# Designing a minibinder against a YceI-like protein

The target is a lipid/polyisoprenoid-binding YceI-like domain-containing protein from Rhodobacterales.

Target sequence: MSPLRLLPLLLALAGPATAAPQPYVLDGGASRVAFTWTFGADPVRGRMAVAGASLSLDLDDVGASQVSVAVDVTRADAGHPLATQAMTGPRVLDAADYPTITFQSRRVTLVGDGQARIDGDIVIRGVTRPITLDARLTSSTPDLSRLTVTLNGLIHRSDFGATGWSDLVGDDVRLDIVAALRAAG

Starting binder sequence: MDAYDRLKYRKEELEEDWEDFKKMAEERRKKGESTEENEKFYEFLKNKALKVLFEMDVLLEILKAEKEKQ

The two are predicted to dock like this:
Amino acid sequence: MSPLRLLPLLLALAGPATAAPQPYVLDGGASRVAFTWTFGADPVRGRMAVAGASLSLDLDDVGASQVSVAVDVTRADAGHPLATQAMTGPRVLDAADYPTITFQSRRVTLVGDGQARIDGDIVIRGVTRPITLDARLTSSTPDLSRLTVTLNGLIHRSDFGATGWSDLVGDDVRLDIVAALRAAG
Amino acid sequence: MDAYDRLKYRKEELEEDWEDFKKMAEERRKKGESTEENEKFYEFLKNKALKVLFEMDVLLEILKAEKEKQ
Repeated sequence: MSPLRLLPLLLALAGPATAAPQPYVLDGGASRVAFTWTFGADPVRGRMAVAGASLSLDLDDVGASQVSVAVDVTRADAGHPLATQAMTGPRVLDAADYPTITFQSRRVTLVGDGQARIDGDIVIRGVTRPITLDARLTSSTPDLSRLTVTLNGLIHRSDFGATGWSDLVGDDVRLDIVAALRAAG
Repeated sequence: MDAYDRLKYRKEELEEDWEDFKKMAEERRKKGESTEENEKFYEFLKNKALKVLFEMDVLLEILKAEKEKQ
């Protein structure tokens, strides 16, 4: 009998497209978490290590994306070994009691071509505060299997009770992050 | 809390930070873990901290004298 009876069935199997966020894995070796603090009038650059990340990204609908990151305070580098030891001590970050800094996104908003604003909550020294990160996609492979995203933000350390050395060390800490991402599946 | 009390509190906080930093640096020296770069940073921080503490002392004496005139 006619092969034409099978054609309507093939069209019925083309169900609705399942647009969904896709998991990405952060490449710690190719990624960089940098911060800039001030000693007197002098800017000093430091680094922190990523402890973990959970990344669900929808590049066609960035508002469906979710970002969760943990940073290892115990491996921080403030640019000088004694400064690092003071920064991780009880009057600043108190790494013995609070060994991680965490970020969880609440809302991701497209603000330009390859640019998004990420509003979320950051936890530093056990204190939760809102923060906005400005994200920019700086490169991608055509199949989106690899992405590079830069992020910038600003923290006021007094908002978190990290007030040690407040008469010598500035309150503003600028964040500069390069996230190298690979699609997980 | 008046201006005198607020400045006195800030001075006490900086003194504690400085004393803890001195202990940290001394412990690194005892362990043989101090470098020339660490000692340069230590001296730089020491000089700034002691200058700020001296300036706080001067300001505290001014505030105390003004309070006693009232």

All structures and effects below are predictions from a structural model, plausible but untested by experiment.

## Around target D167, L82 and R91

The first mutant makes two edits to the starting binder, our initial reference: R10->Q and F41->M. Binder R10 forms a salt bridge with target D167, while F41 rests against target H80, L82 and A83. The pair is predicted to weaken binding greatly and is discarded. No reliable bound arrangement emerges, so the cause could be the lost charge, the lost aromatic ring or both.

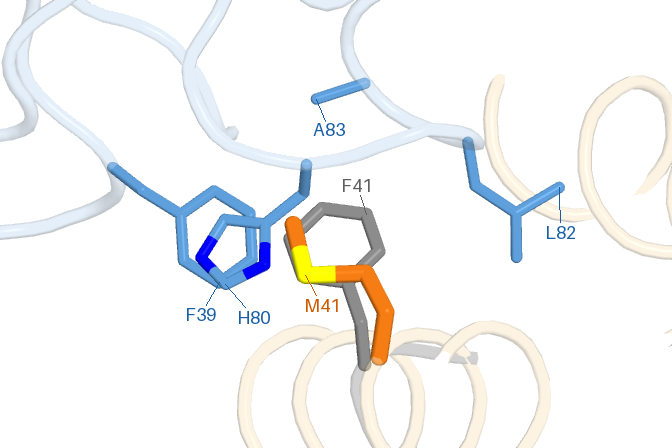
The F41->M edit beside target F39, H80, L82 and A83, with the old side chain gray, the new one orange and target residues blue. Throughout, dashed lines are the polar contacts of just the one model drawn; the text goes by what most predictions agree on, which may be fewer bonds.

E13->Q alters a glutamate on the binder's first helix that has no steady contact with the target. This edit is predicted to strengthen binding, and the mutant becomes the reference. Q13 hydrogen-bonds to target R91, which suggests that a neutral amide engages the arginine better from this position than a carboxylate does.

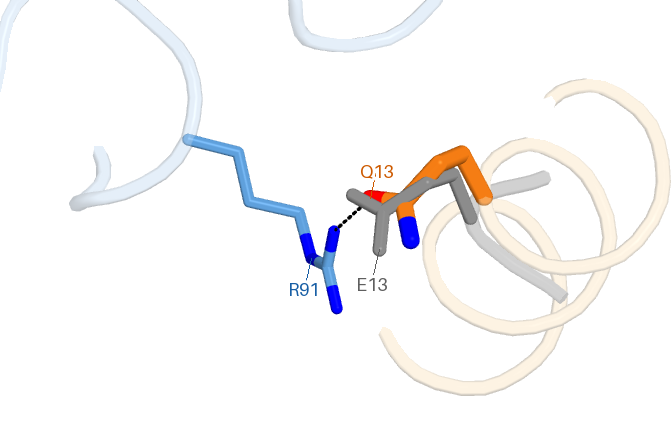
The E13->Q edit beside target R91.

E16->Y and D17->S replace two binder acids that form salt bridges with target R91. D17 also lies against target G164 and W165 and hydrogen-bonds to the W165 backbone. Together the edits are predicted to be very harmful, and the reference stands. The model cannot place this mutant with confidence. Removing so much negative charge beside the arginine is a plausible cause, although the two effects cannot be separated.

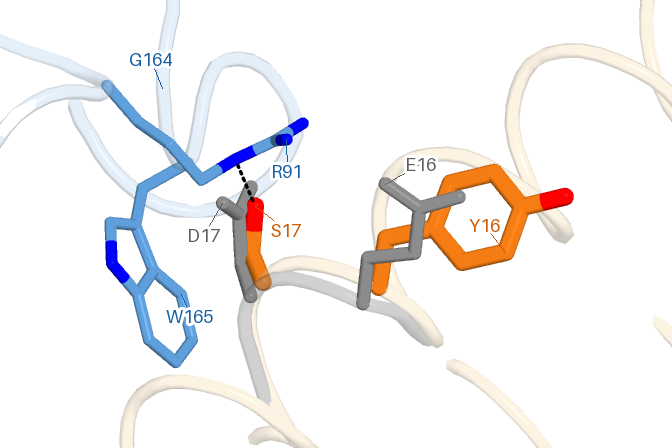
The D17->S and E16->Y edits with target R91, G164 and W165.

F21->A removes a first-helix ring that touches target L82 and W165. The change is predicted to boost binding and is carried forward. A21 still reaches W165, but binder positions 21, 25 and 28 lose their packing against L82. Lost contacts do not explain a gain; perhaps the ring crowds the interface and a methyl group lets the helix settle more comfortably.

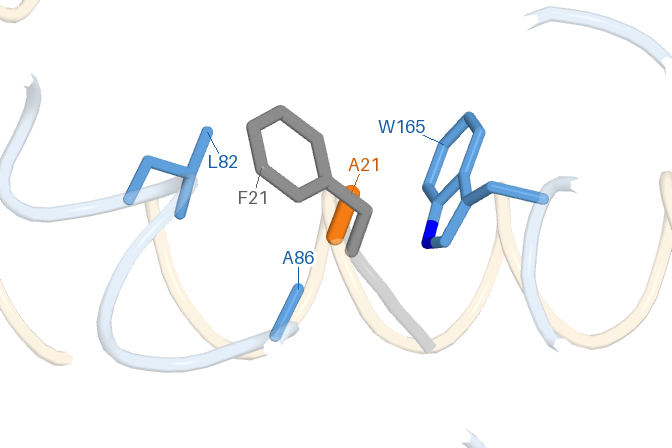
The F21->A edit with target L82, A86 and W165.

## The strand at target F39

The next mutant combines D5->E, F44->N, L45->V and K48->R. Binder D5 has no steady target partner. The other three, on the second helix, all touch target F39, and L45 also meets target W165. The set is predicted to be helpful, so all four edits enter the reference.

E5 stays out of contact, and N44 and V45 keep their predecessors' partners. R48 retains the packing on F39, hydrogen-bonds to its backbone, touches target L168 and forms a salt bridge with target D42. Arginine's broad guanidinium group can serve several polar partners at once, a possible explanation, though this mutant isolates no single edit.

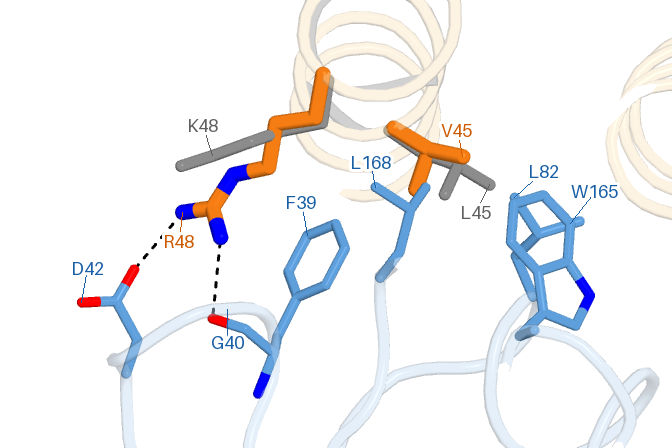
The K48->R and L45->V edits with target F39, D42, W165 and L168.

## Between target W165 and Q85

D17->V puts a branched hydrocarbon in place of the binder aspartate that links target R91 to the backbone of target W165. It is predicted to diminish binding sharply, and D17 stays. Valine touches both residues but can form neither the salt bridge nor the side-chain hydrogen bond, and binder Q13 loses its bonds to R91 too. A new salt bridge from binder D20 to R91 apparently cannot replace this network.

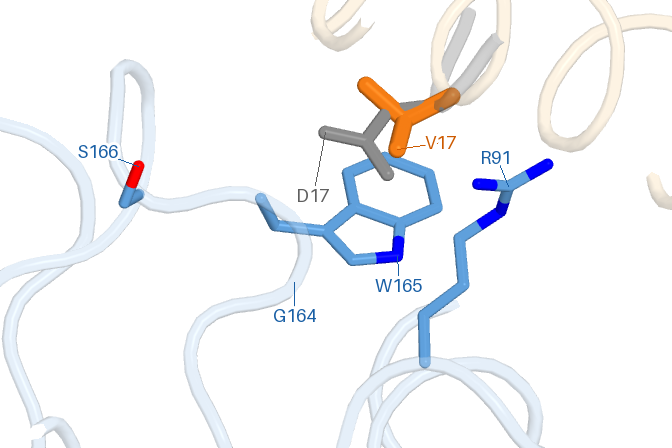
The D17->V edit with target R91, G164, W165 and S166.

D20->T, A21->S, A25->D and A49->L come together. Binder A21 sits against target W165, while D20, A25 and A49 only graze target R91, L82 and L168, respectively. This combination is predicted to be very harmful and is dropped. S21 keeps its contact, L49 packs against L168, T20 brushes target Q85 and D25 has no steady partner. Binder D17 loses its hydrogen bond to the W165 backbone, so a disturbance of the polar network may outweigh the added packing.

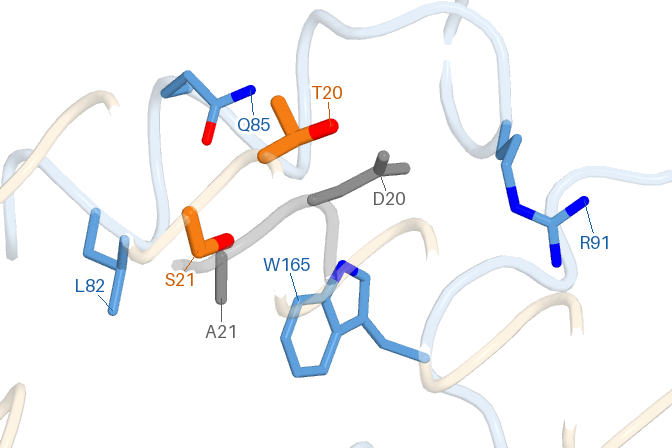
The A21->S and D20->T edits with target L82, Q85, R91 and W165.

E16->I and M24->F both lie on the first helix, where E16 pairs with target R91 and M24 touches target L82, Q85 and A86. The two edits are predicted to strengthen binding, giving a new reference. I16 lies against R91, F24 covers target P81, L82 and Q85, and binder A21 and V45 gain contact with L82. Better nonpolar packing at either site could be responsible, since even arginine offers a hydrocarbon stem to lean on.

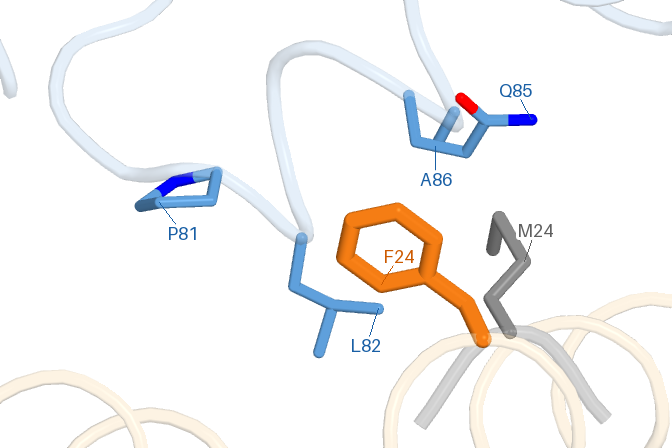
The M24->F edit with target P81, L82, Q85 and A86.

## The helix beginning at target P81

N38->D introduces a charge where the binder's second helix touches target P81. The edit is predicted to be harmless but brings no gain, so the reference keeps N38. D38 makes the same contact, probably because the two side chains are nearly identical in shape.

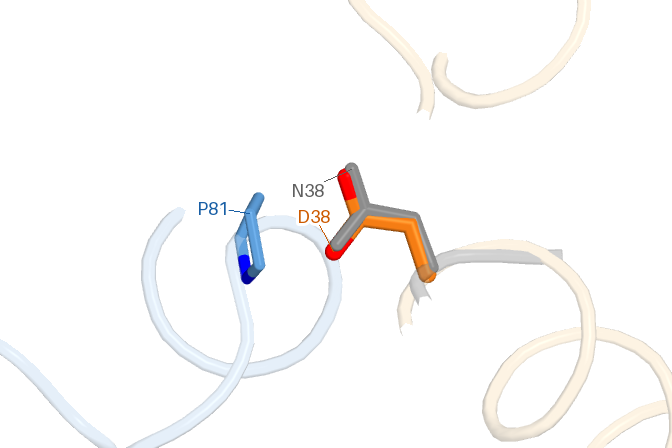
The N38->D edit beside target P81.

R28->S shortens a first-helix arginine that also reaches target P81. Predicted binding is essentially unchanged, and the edit is not retained. Serine has no steady contact with the target, which implies that the arginine's touch on the proline contributes little.

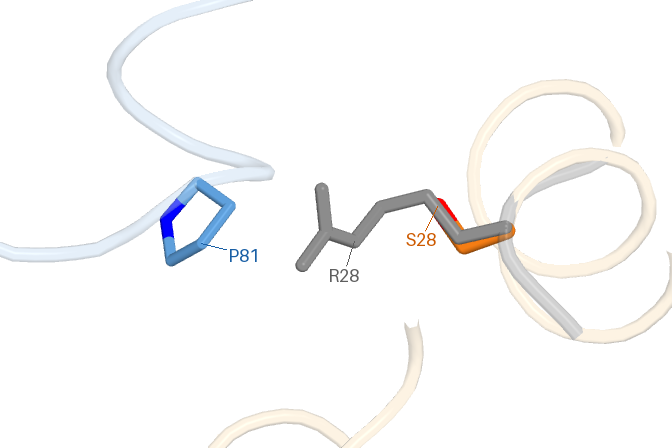
The R28->S edit beside target P81.

F24->T exchanges the binder ring covering target P81, L82 and Q85 for a small, branched side chain. This is predicted to leave binding about the same, and F24 remains. T24 still meets L82 and Q85, while binder Y42 takes over from V45 in touching L82. The ring thus seems dispensable, hinting that E16->I may matter more in the earlier pair.

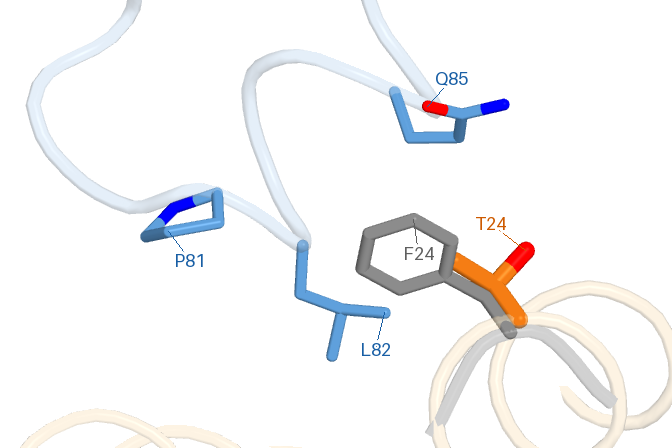
The F24->T edit with target P81, L82 and Q85.

## The loop at target W165 and L168

A49->V enlarges a second-helix alanine that lies just within reach of target W165 and L168. The edit is predicted to be neutral and is left out. V49 packs against W165, but this modest addition of nonpolar surface appears to make little difference.

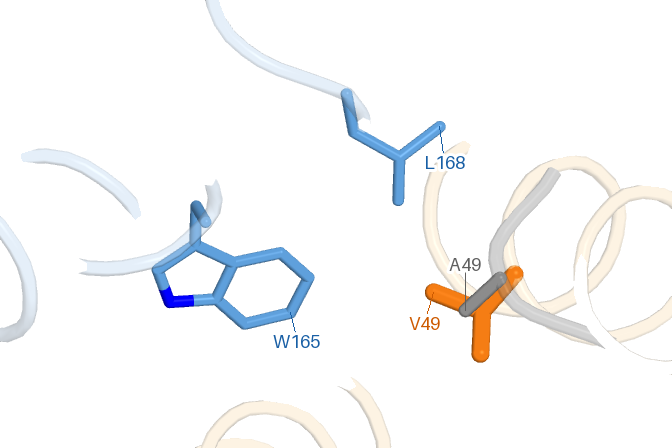
The A49->V edit with target W165 and L168.

D17->V is now made in the reference carrying I16 and F24, where D17 still bonds to target R91 and the W165 backbone. It is predicted to weaken binding and is again rejected. V17 only packs against those residues, and binder Q13 loses its backbone hydrogen bond with R91. In both backgrounds, nonpolar contact seems a poor substitute for the carboxylate.

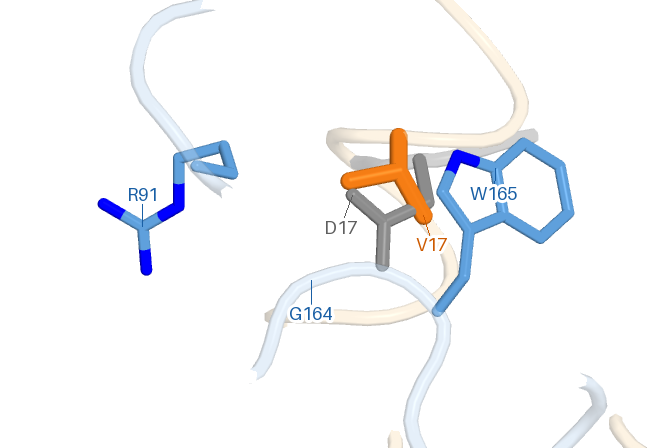
The D17->V edit with target R91, G164 and W165.

A21->I and V45->Y add bulk on both binder helices. Each original residue touches target L82 and W165, and V45 also meets target F39. The pair is predicted to diminish binding, so neither edit is kept. I21 contacts only L82, while Y45 reaches F39, W165 and target L168. Binder L14 loses its contact with W165, and Q13 its bonds to target R91, suggesting that the larger side chains push the first helix out of position.

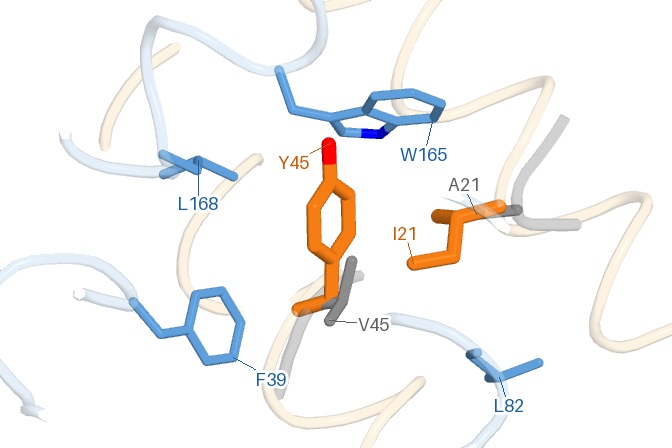
The V45->Y and A21->I edits with target F39, L82, W165 and L168.

D17->W places an indole where the binder's aspartate engages target R91, G164 and W165. The change is predicted to be harmful, and the reference is unaltered. W17 touches all three, yet the salt bridge and backbone hydrogen bond vanish, and binder Q13 and I16 lose their hold on R91. As with valine, the missing polar bonds are the likely cause.

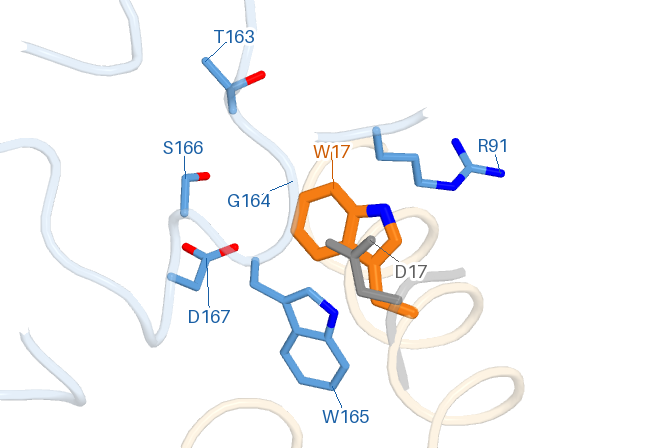
The D17->W edit with target R91 and T163 through D167.

## Along the binder's second helix

R48->H replaces the binder arginine that packs against target F39, bonds to its backbone and pairs with target D42. The swap is predicted to be harmless, though without benefit, and R48 stays. H48 rests against F39 and target L168 with neither polar bond. Packing may therefore suffice here, which cautions against crediting those bonds for the earlier four-edit gain.

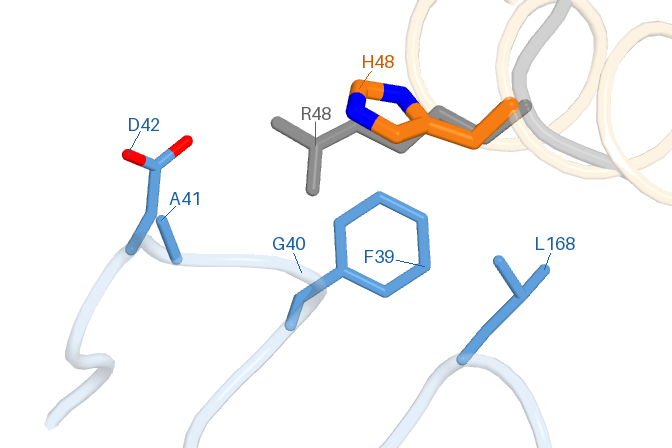
The R48->H edit with target F39, G40, A41, D42 and L168.

Q13->N, D17->E, F41->Y and A49->Q span both helices. Binder Q13 and D17 hold target R91, F41 nestles among target F39, H80, L82 and A83, and A49 skims target W165 and L168. These edits are predicted to weaken binding severely and are discarded. The binder adopts a different pose in which none of the new residues makes steady contact. Three of the edits are chemically conservative, so exact length and shape may matter, but no one edit can be blamed.

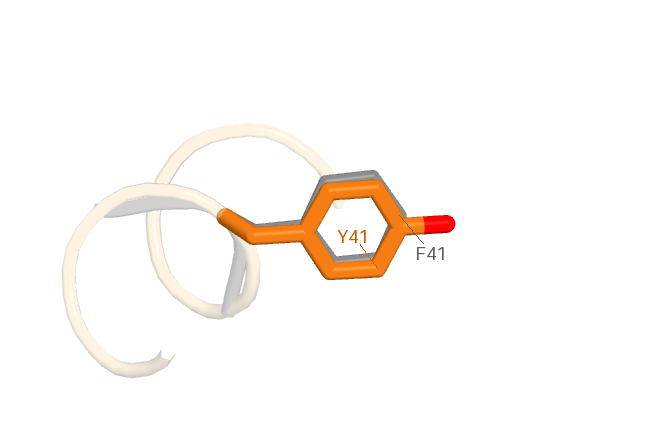
The F41->Y edit, with the reference binder laid onto the mutant's pose.

N38->K puts a positive charge in place of the binder asparagine beside target P81. It is predicted to have little effect on binding and is not adopted. K38 keeps the proline contact, while binder R28 loses it. Since an amide, an acid and a base fare alike, this position appears indifferent to charge.

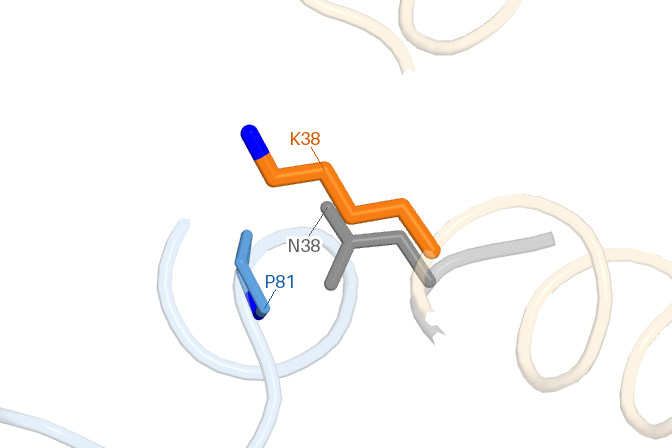
The N38->K edit beside target P81.

## The whole interface

The best design carries D5->E, E13->Q, E16->I, F21->A, M24->F, F44->N, L45->V and K48->R. Together these edits are predicted to strengthen binding greatly over the start.

Final binder sequence: MDAYERLKYRKEQLEIDWEDAKKFAEERRKKGESTEENEKFYENVKNRALKVLFEMDVLLEILKAEKEKQ

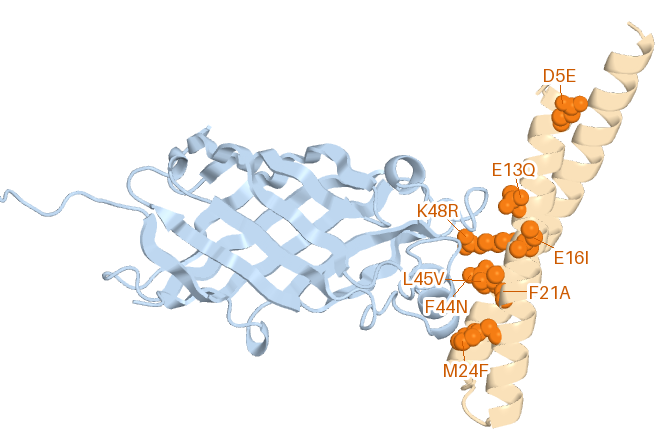
The final complex, with the target pale blue, the binder pale orange and side chains that differ from the start as orange spheres.

The predictions favor a polar anchor on the binder's first helix: aspartate at 17, linking target R91 to the W165 backbone, and glutamine at 13, also bonding to R91. Beside them, binder position 16 can be nonpolar. Around target F39, L82 and W165, they favor compact nonpolar residues, with alanine at binder position 21 and, less certainly, valine at 45. Binder L14 adds packing against target W165 and L168. Binder R10, paired with target D167, and the ring of binder F41 seem worth keeping, although both are changed only alongside other edits.

Binder positions 24, 28, 38, 48 and 49 tolerate the single edits tried, with no predicted gain. The changes to avoid, on these predictions, are replacing D17, enlarging positions 21 and 45 together, and adding packing at the expense of the polar bonds to target R91 and the W165 backbone.